Reading side-chain swaps in an antibody against a response regulator receiver protein

The target is a response regulator receiver protein from Sphingobacteriaceae: MTKKKTMLYVEDDSEMQGLIMDILDYEGIEVIMDTGKNLYRLLDEHEVGMILMDENLRWCQGSDLCKQLKSLSNYQHVPVIMISGLWDIPSIALECGADGYIRKPFDMYDIMSTINLHYAHS

The starting antibody Fv, numbered sequentially along each chain: VH: QVQLVESGGGVVQPGRSLRLSCAASGFNFRYSELHWVRQAPGKGLEWVAVIESNPNIKSYIESVKGRFTISRDNSKNTLYLQMNSLRVEDTAVYYCALRRLYFGQSSFNWGQGTLVTVSS VL: DVVMTQSPLSLAVTLGQPASISCRSTQSVKYLGGANWLNWFQQRPGQSPRRLIYKASDRDSGVPDRFSGSESGTDFTLKISRVEAEDVGLYYCMQDLHDPETFGQGTKVEIK

In silico complex, binder last:
């Protein structure tokens, strides 16, 4: 089995959506976007290999959604990478069970090195 | 500047179809959440449908499910509402609306509206 | 469907005096302990609506600070601290958490 699984990007800020999607598309990564409201439906409908999740969603905090996801046996093994500008993002990521984090502000290298680390192990 | 311009309204008989368009500019259309909201003459606002940046994520009010289809064409920066099996109670001004976060700021923008009149 | 109930449906206010409009939802409009997803819109005569308040209390860009929103559970209030002539029109609350998104009936504000 050599096929890459789809990435699910959870974000509702259009500037961040544009920035990150341009990077991921440029790198040839297949991505599904969600605002955080349809997470479980999309996970059920697609073979998702990784979730990128912004902490600040209009519906909730991404870390609360991550914690919920990690508490469910059907979804707990999907890697989750948190994206945040909060100074305490390492503690937030640990507490919610995320597999990693990307701190804002970031550059393309920060995003891709974090993604490649976790995709290489899947 | 965000601009939303609706078109395609008109007078039609019950049971007929009509397609509304909303031409958009001044924002990143591909990464946007787009709505149709209607207002019957002399009445309040009624949300009709939404389509998210993922165009497979759609939602409708119950009274239009199975009759109306919201869609988007990102190559043309255009939102659509296909209205089939129109009823007199669908008579309203139809607004296109945009909800987004942009540089962390929330916004909600409206077009000028297009009138749909369903009468026999 | 979440029903949004506004009170009063019509309000006549003297220029310079405060106005208050209530909105109540039949369900919570919070998701996972987040903010209340409650909006207030203004529609001046002959114009499209514009948003004044989102997340129950956050003013939209360019909205004068005489407009404020507050919340208590599922009860929401829009206040205008000093009504001006340009504030005449229809006011709607709207929840945008639950499908379908729903508006209140509207409140007509007039100057007496």
């Amino acid at each position: 089995m050599t096929k890459k699984k789809t990435m699910l990007y959870v974000e509702d800020d259009s500037e961040m959506q544009g920035l990150i999607m341009d990077i991921l598309d440029y790198e040839g990564i297949e991505v599904i976007m969600d605002t955080g409201k349809n997470l479980y439906r999309l996970l059920d409908e697609h073979e998702v290999g990784m979730i990128l999740m912004d902490e600040n969603l209009r519906w909730c905090q991404g870390s609360d959604l991550c914690k919920q996801l990690k508490s469910l046996s059907n979804y707990q093994h999907v890697p989750v990478i948190m994206i945040s500008g909060l100074w305490d993002i390492p503690s937030i990521a640990l507490e919610c069970g995320a597999d990693g984090y990307i701190r804002k502000p970031f550059d393309m290298y920060d995003i891709m090195s974090t993604i490649n680390l976790h995709y290489a192990h899947s | 500047q965000v601009q939303l311009v609706e078109s395609g309204g008109g007078v039609v008989q019950p049971g007929r179809s009509l397609r509304l368009s909303c031409a958009a500019s001044g924002f990143n259309f591909r990464y946007s959440e787009l709505h149709w909201v209607r207002q019957a003459p002399g009445k309040g606002l009624e949300w009709v449908a939404v389509i998210e940046s993922n165009p497979n994520i759609k939602s409708y009010i119950e009274s239009v499910k199975g009759r109306f289809t919201i869609s988007r064409d990102n190559s043309k920066n255009t939102l659509y509402l296909q209205m089939n099996s129109l009823r007199v109670e669908d008579t309203a001004v139809y607004y296109c609306a945009l909800r987004r976060l942009y540089f962390g700021q929330s916004s909600f923008n409206w077009g000028q509206g297009t009138l749909v009149t369903v009468s026999s | 469907d979440v029903v949004m109930t506004q009170s009063p449906l019509s309000l006549a206010v003297t220029l310079g005096q405060p106005a208050s409009i209530s909105c109540r939802s039949t369900q919570s409009v919070k998701y996972l302990g987040g903010a209340n997803w409650l909006n207030w819109f203004q529609q001046r005569p002959g114009q499209s609506p514009r948003r004044l308040i989102y997340k129950a209390s956050d003013r939209d860009s360019g909205v004068p600070d005489r407009f404020s929103g507050s919340e208590s559970g599922t009860d929401f209030t829009l206040k205008i601290s000093r009504v001006e002539a340009e504030d005449v029109g229809l006011y709607y609350c709207m929840q945008d958490l639950h499908d379908p998104e729903t508006f209140g009936q509207g409140t007509k504000v007039e100057i007496k």

All structures and binding outcomes here are computed, and none has been measured.

Say we engineer D96W into VL CDR3, where Asp96 only grazes target Lys37 and Trp59. Gain, loss, or no real change in binding? A predicted loss, so the start remains the working design. The variant cannot be placed on the target with confidence, which leaves the cause open.

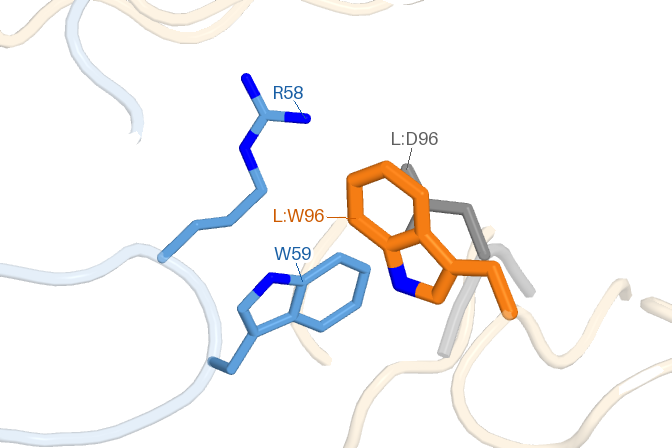
VL D96W near target Arg58 and Trp59, with the old side chain gray, the new one orange and target residues blue. These views use one predicted model apiece and draw its polar contacts as dashes; the text follows the consensus of the predictions, so the two can differ.

In VH CDR3, Leu101 rests against target Asp12 and Asp13 and hydrogen-bonds through its backbone to Ser14. Could L101K give the binder a tighter hold? Yes, a far tighter predicted hold, and this becomes the working design. Lysine keeps those contacts, adding a salt bridge to target Asp12 and a hydrogen bond to the backbone of target Asn56. Its positive tip probably suits this acidic patch as leucine cannot.

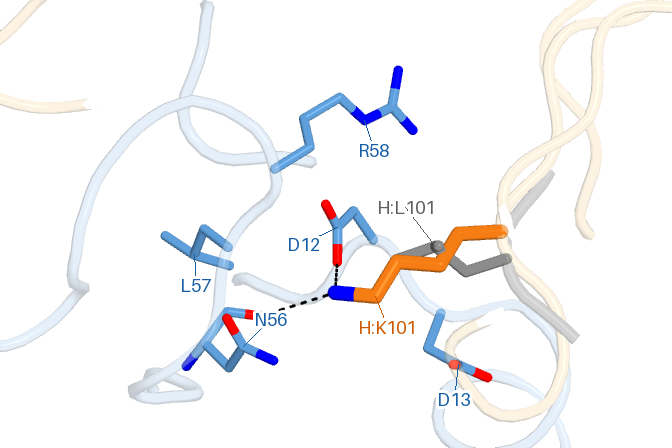
VH L101K with target Asp12, Asp13, Asn56 and Arg58.

Arg99 of VH CDR3 lies near target Lys37 and Arg58, both positive like itself. What is your best estimate: does R99Y strengthen, weaken or preserve binding? It strengthens it, by this estimate, and is kept. Tyrosine lies against target Arg58, which also gains a salt bridge to VL Asp96. Replacing charge repulsion with a neutral ring is the likely benefit.

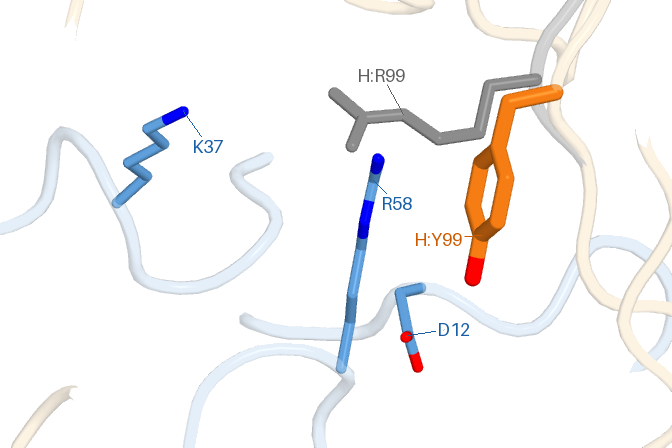
VH R99Y with target Asp12, Lys37 and Arg58.

Tyr102 of VH CDR3 contacts target Glu15, while Trp37 of VL CDR1 lies against target Arg58 and Trp59 and hydrogen-bonds to that arginine's backbone. Say we introduce VH Y102V + VL W37K. Gain, loss, or no real change? A predicted gain, and both swaps carry forward.

Valine only brushes target Asp13, Ser14 and Glu15. The new lysine keeps the hydrogen bond and the Trp59 contact but puts a positive charge beside target Arg58, and VL Tyr31 loses touch with target Trp59. These contacts do not explain the gain, and neither swap can be credited alone.

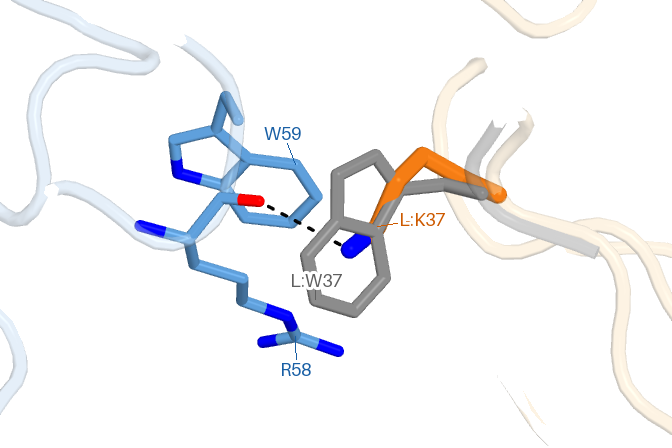
VL W37K with target Arg58 and Trp59.

Tyr31 of VL CDR1 leans on target Cys60. Could Y31G tighten the hold? No, the predicted hold is far looser, and tyrosine stays. Glycine makes no lasting target contact, and VL Leu97 loses its backbone hydrogen bond to target Lys37. Removing the ring may cost both contact surface and support for neighboring residues.

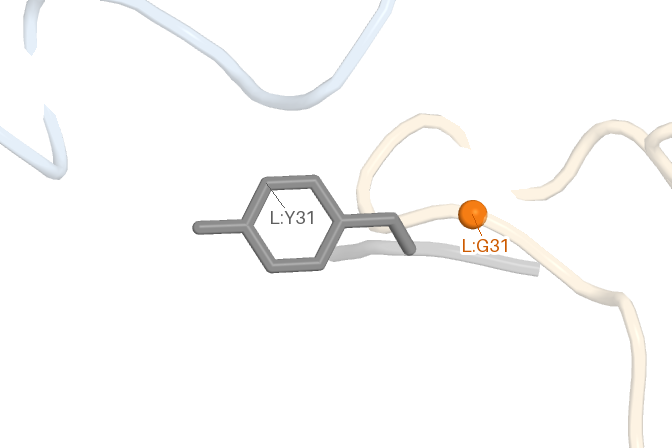
VL Y31G, with the old binder overlaid on the new pose and no target residue near enough to draw.

Gly104 of VH CDR3 hydrogen-bonds through its backbone to target Asp13, and VL Tyr31 still touches target Cys60. Would you expect VH G104E + VL Y31V to strengthen, weaken or preserve binding? The pair weakens it greatly, by this estimate, and is dropped.

Glutamate keeps the backbone bond but brings negative charge near target Asp13 and Asp54. Valine touches target Trp59 and Cys60, while, among other shifts, VL Leu32 loses target Cys60 and Leu65. Repulsion, disturbed VL packing or both could be responsible.

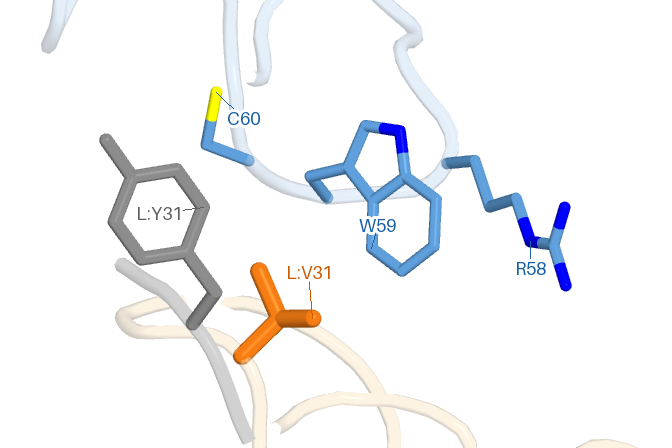
VL Y31V with target Arg58, Trp59 and Cys60, the old binder overlaid on the new pose.

Say we make VL Y31H, putting another ring in place of the tyrosine that meets target Cys60. Gain, loss, or no real change? A large predicted loss, so the working design stands. Histidine reaches target Trp59 and Cys60, yet the backbone bond from VL Leu97 to target Lys37 disappears, as it does with glycine. Tyrosine's larger ring may help seat this part of the interface.

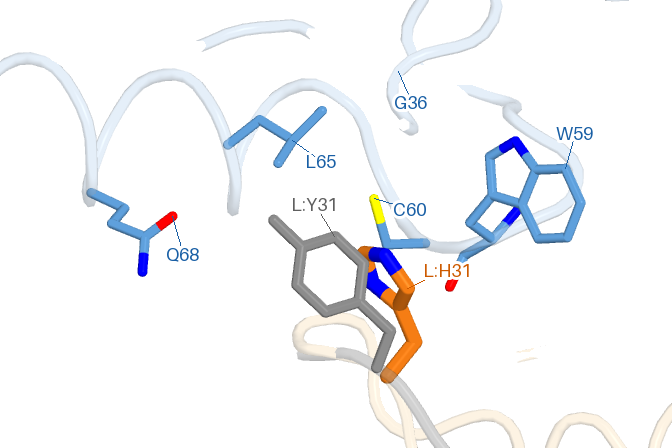
VL Y31H with target Trp59, Cys60, Leu65 and Gln68.

VH Val102 skims target Asp13, Ser14 and Glu15. Could V102I give a tighter hold? No, the modeled hold stays similar, and valine remains. Isoleucine touches the same residues just as lightly, so its extra carbon seems to find little to do. VH Asn56 loses a backbone hydrogen bond to target Arg41 without evident cost.

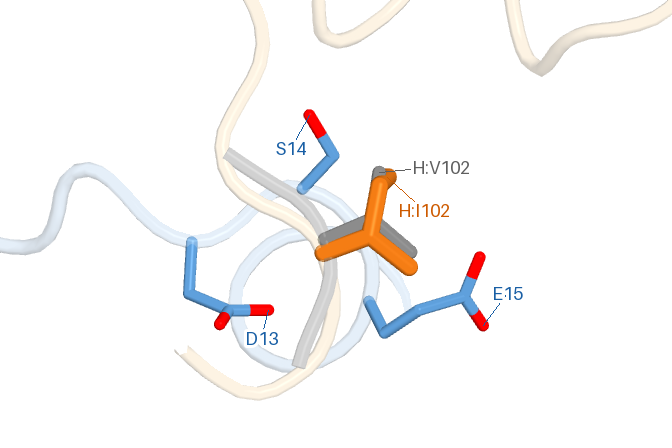
VH V102I with target Asp13, Ser14 and Glu15.

VL Lys37 touches target Trp59 and hydrogen-bonds to the backbone of target Arg58, close to that residue's positive charge. Does K37Q strengthen, weaken or preserve binding? It strengthens it, by this estimate, and joins the working design. Glutamine keeps both contacts, and VL Tyr31 regains target Trp59. The likely advantage is a hydrogen bond offered without charge repulsion.

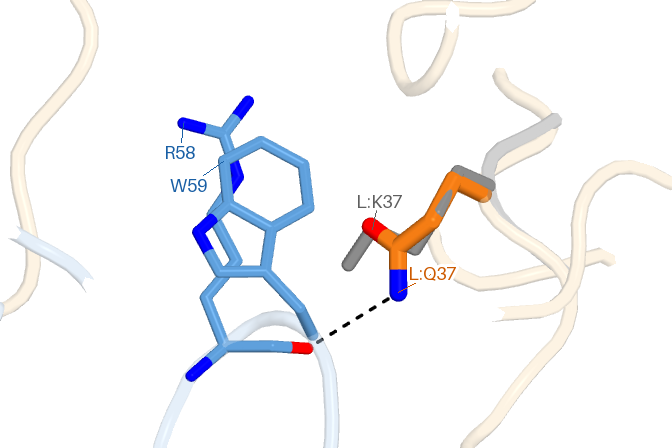
VL K37Q with target Arg58 and Trp59.

Say we engineer S53I into VH CDR2, where Ser53 makes only glancing contact with target Gln17 and Met33. Gain, loss, or no real change? No real change is predicted, and serine stays. Isoleucine settles against target Met33 and Thr35, and other VH residues pick up contacts, while VL Leu32 loses target Asp64. Added contacts need not mean better predicted binding.

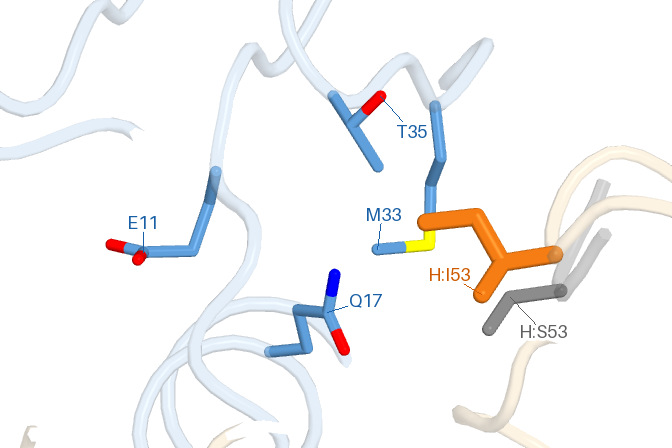
VH S53I with target Gln17, Met33 and Thr35.

VH Lys101 forms a salt bridge with target Asp12 and also engages Asp13, Ser14 and Asn56. VL Gln37 bonds to the backbone of target Arg58 and touches Trp59. Could VH K101D + VL Q37L tighten the hold? No, the predicted hold is looser, and neither swap is kept.

Aspartate retains the bonds to target Ser14 but loses the salt bridge and the Asn56 bond, and faces Asp12 with a like charge. Leucine still touches target Trp59, but its side chain cannot hydrogen-bond. VL Tyr31 and VL Asp96 also lose contacts. Either swap could plausibly hurt, and this variant does not separate them.

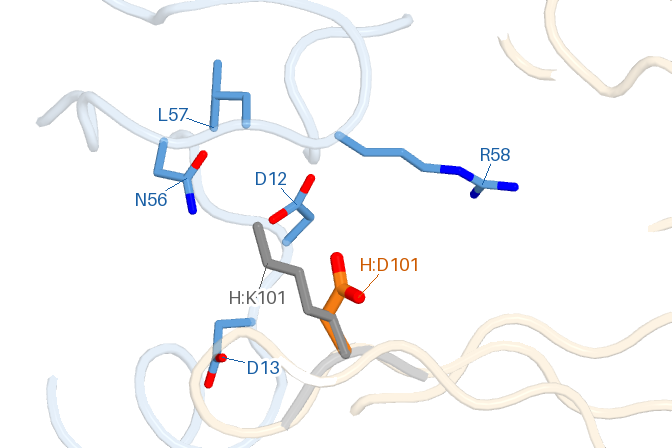
VH K101D with target Asp12, Asp13, Asn56 and Arg58.

Glu52 of VH CDR2 sits near target Asp34, another negative residue. What is your estimate for E52L: stronger, weaker or preserved binding? Preserved, by this estimate, and glutamate stays. Leucine removes the like-charge pairing but scarcely reaches target Asn38. Perhaps water already screens the repulsion, leaving little to gain.

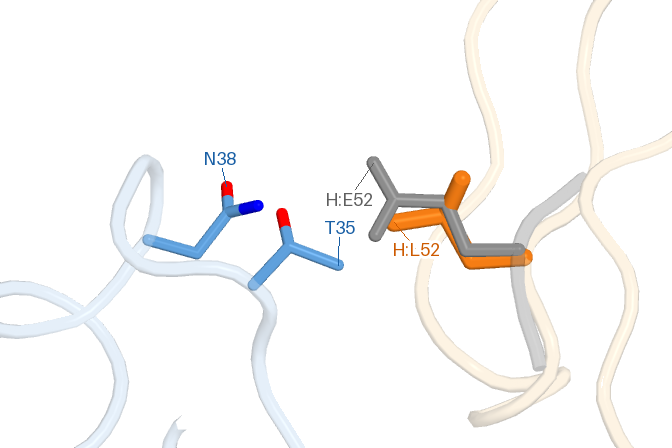
VH E52L with target Thr35 and Asn38.

Say we put G104H into VH, at the glycine whose backbone bonds to target Asp13. Gain, loss, or no real change? No real predicted change, so glycine remains. Histidine preserves the bond and rests against target Asn56. There appears to be room for a side chain, so any harm from the earlier glutamate is more likely due to charge than size.

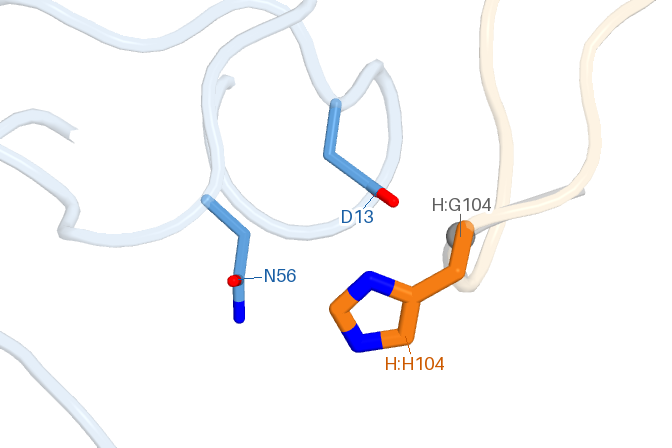
VH G104H with target Asp13 and Asn56.

Leu32 of VL CDR1 nestles against target Cys60, Asp64, Leu65 and Gln68. Could L32V give a tighter hold? No, the computed hold stays similar, and leucine is retained. Valine keeps all but Gln68, while VL Tyr31 gains contact with target Gly36 and Lys37, including a hydrogen bond to the glycine's backbone. These changes may offset each other.

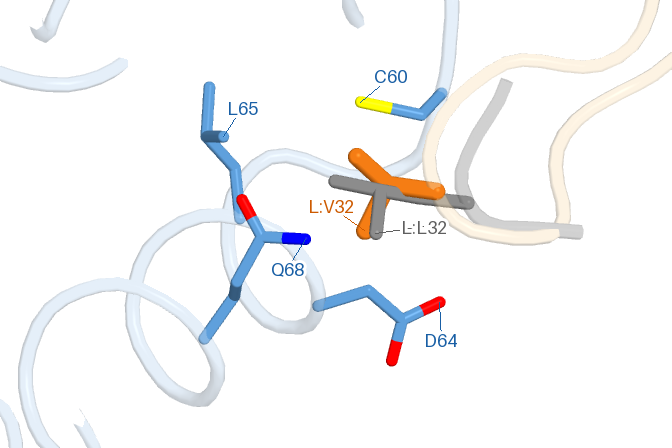
VL L32V with target Cys60, Asp64, Leu65 and Gln68.

The best design overall is the one reached with VL K37Q. Relative to the start it carries VH R99Y + L101K + Y102V and VL W37Q, and it is predicted to bind far better, with a confidently modeled interface.

Its sequence is: VH: QVQLVESGGGVVQPGRSLRLSCAASGFNFRYSELHWVRQAPGKGLEWVAVIESNPNIKSYIESVKGRFTISRDNSKNTLYLQMNSLRVEDTAVYYCALYRKVFGQSSFNWGQGTLVTVSS VL: DVVMTQSPLSLAVTLGQPASISCRSTQSVKYLGGANQLNWFQQRPGQSPRRLIYKASDRDSGVPDRFSGSESGTDFTLKISRVEAEDVGLYYCMQDLHDPETFGQGTKVEIK

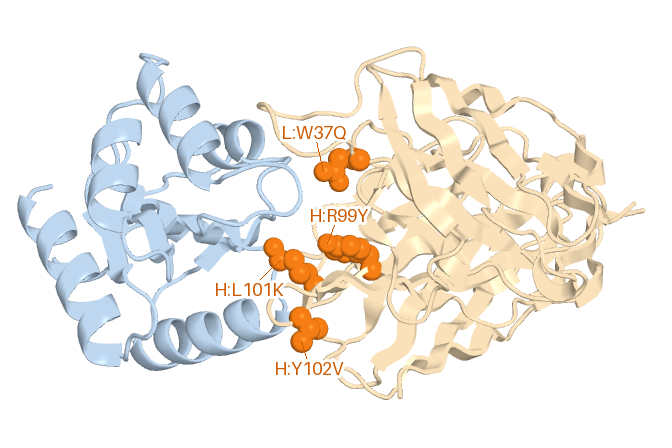
The whole final complex, with the target pale blue, the binder pale orange and side chains that differ from the start as orange spheres.

Against this target, the predictions favor a positive side chain at VH 101 to meet target Asp12, along with backbone hydrogen bonds from VH CDR3 to target Asp13 and Ser14. Around target Arg58 they favor a neutral ring at VH 99 and a neutral hydrogen-bond donor, best of all glutamine among those tried, at VL 37. VH Glu33 and VL Asp96 supply salt bridges to the same arginine.

They also favor tyrosine at VL 31, which joins the hydrophobic VL Leu32 and VL Leu97 around target Trp59, Cys60 and Leu65. VH Tyr31 covers the target helix from Ser14 to Met21, though no variant tests it. The single swaps at VH 52, 53, 102 and 104 and VL 32 make little predicted difference. The models argue against shrinking VL Tyr31, putting tryptophan at VL 96, or keeping positive charge beside target Arg58. Less certainly, since the evidence comes from paired swaps, they disfavor acidic side chains facing target Asp12 and Asp13.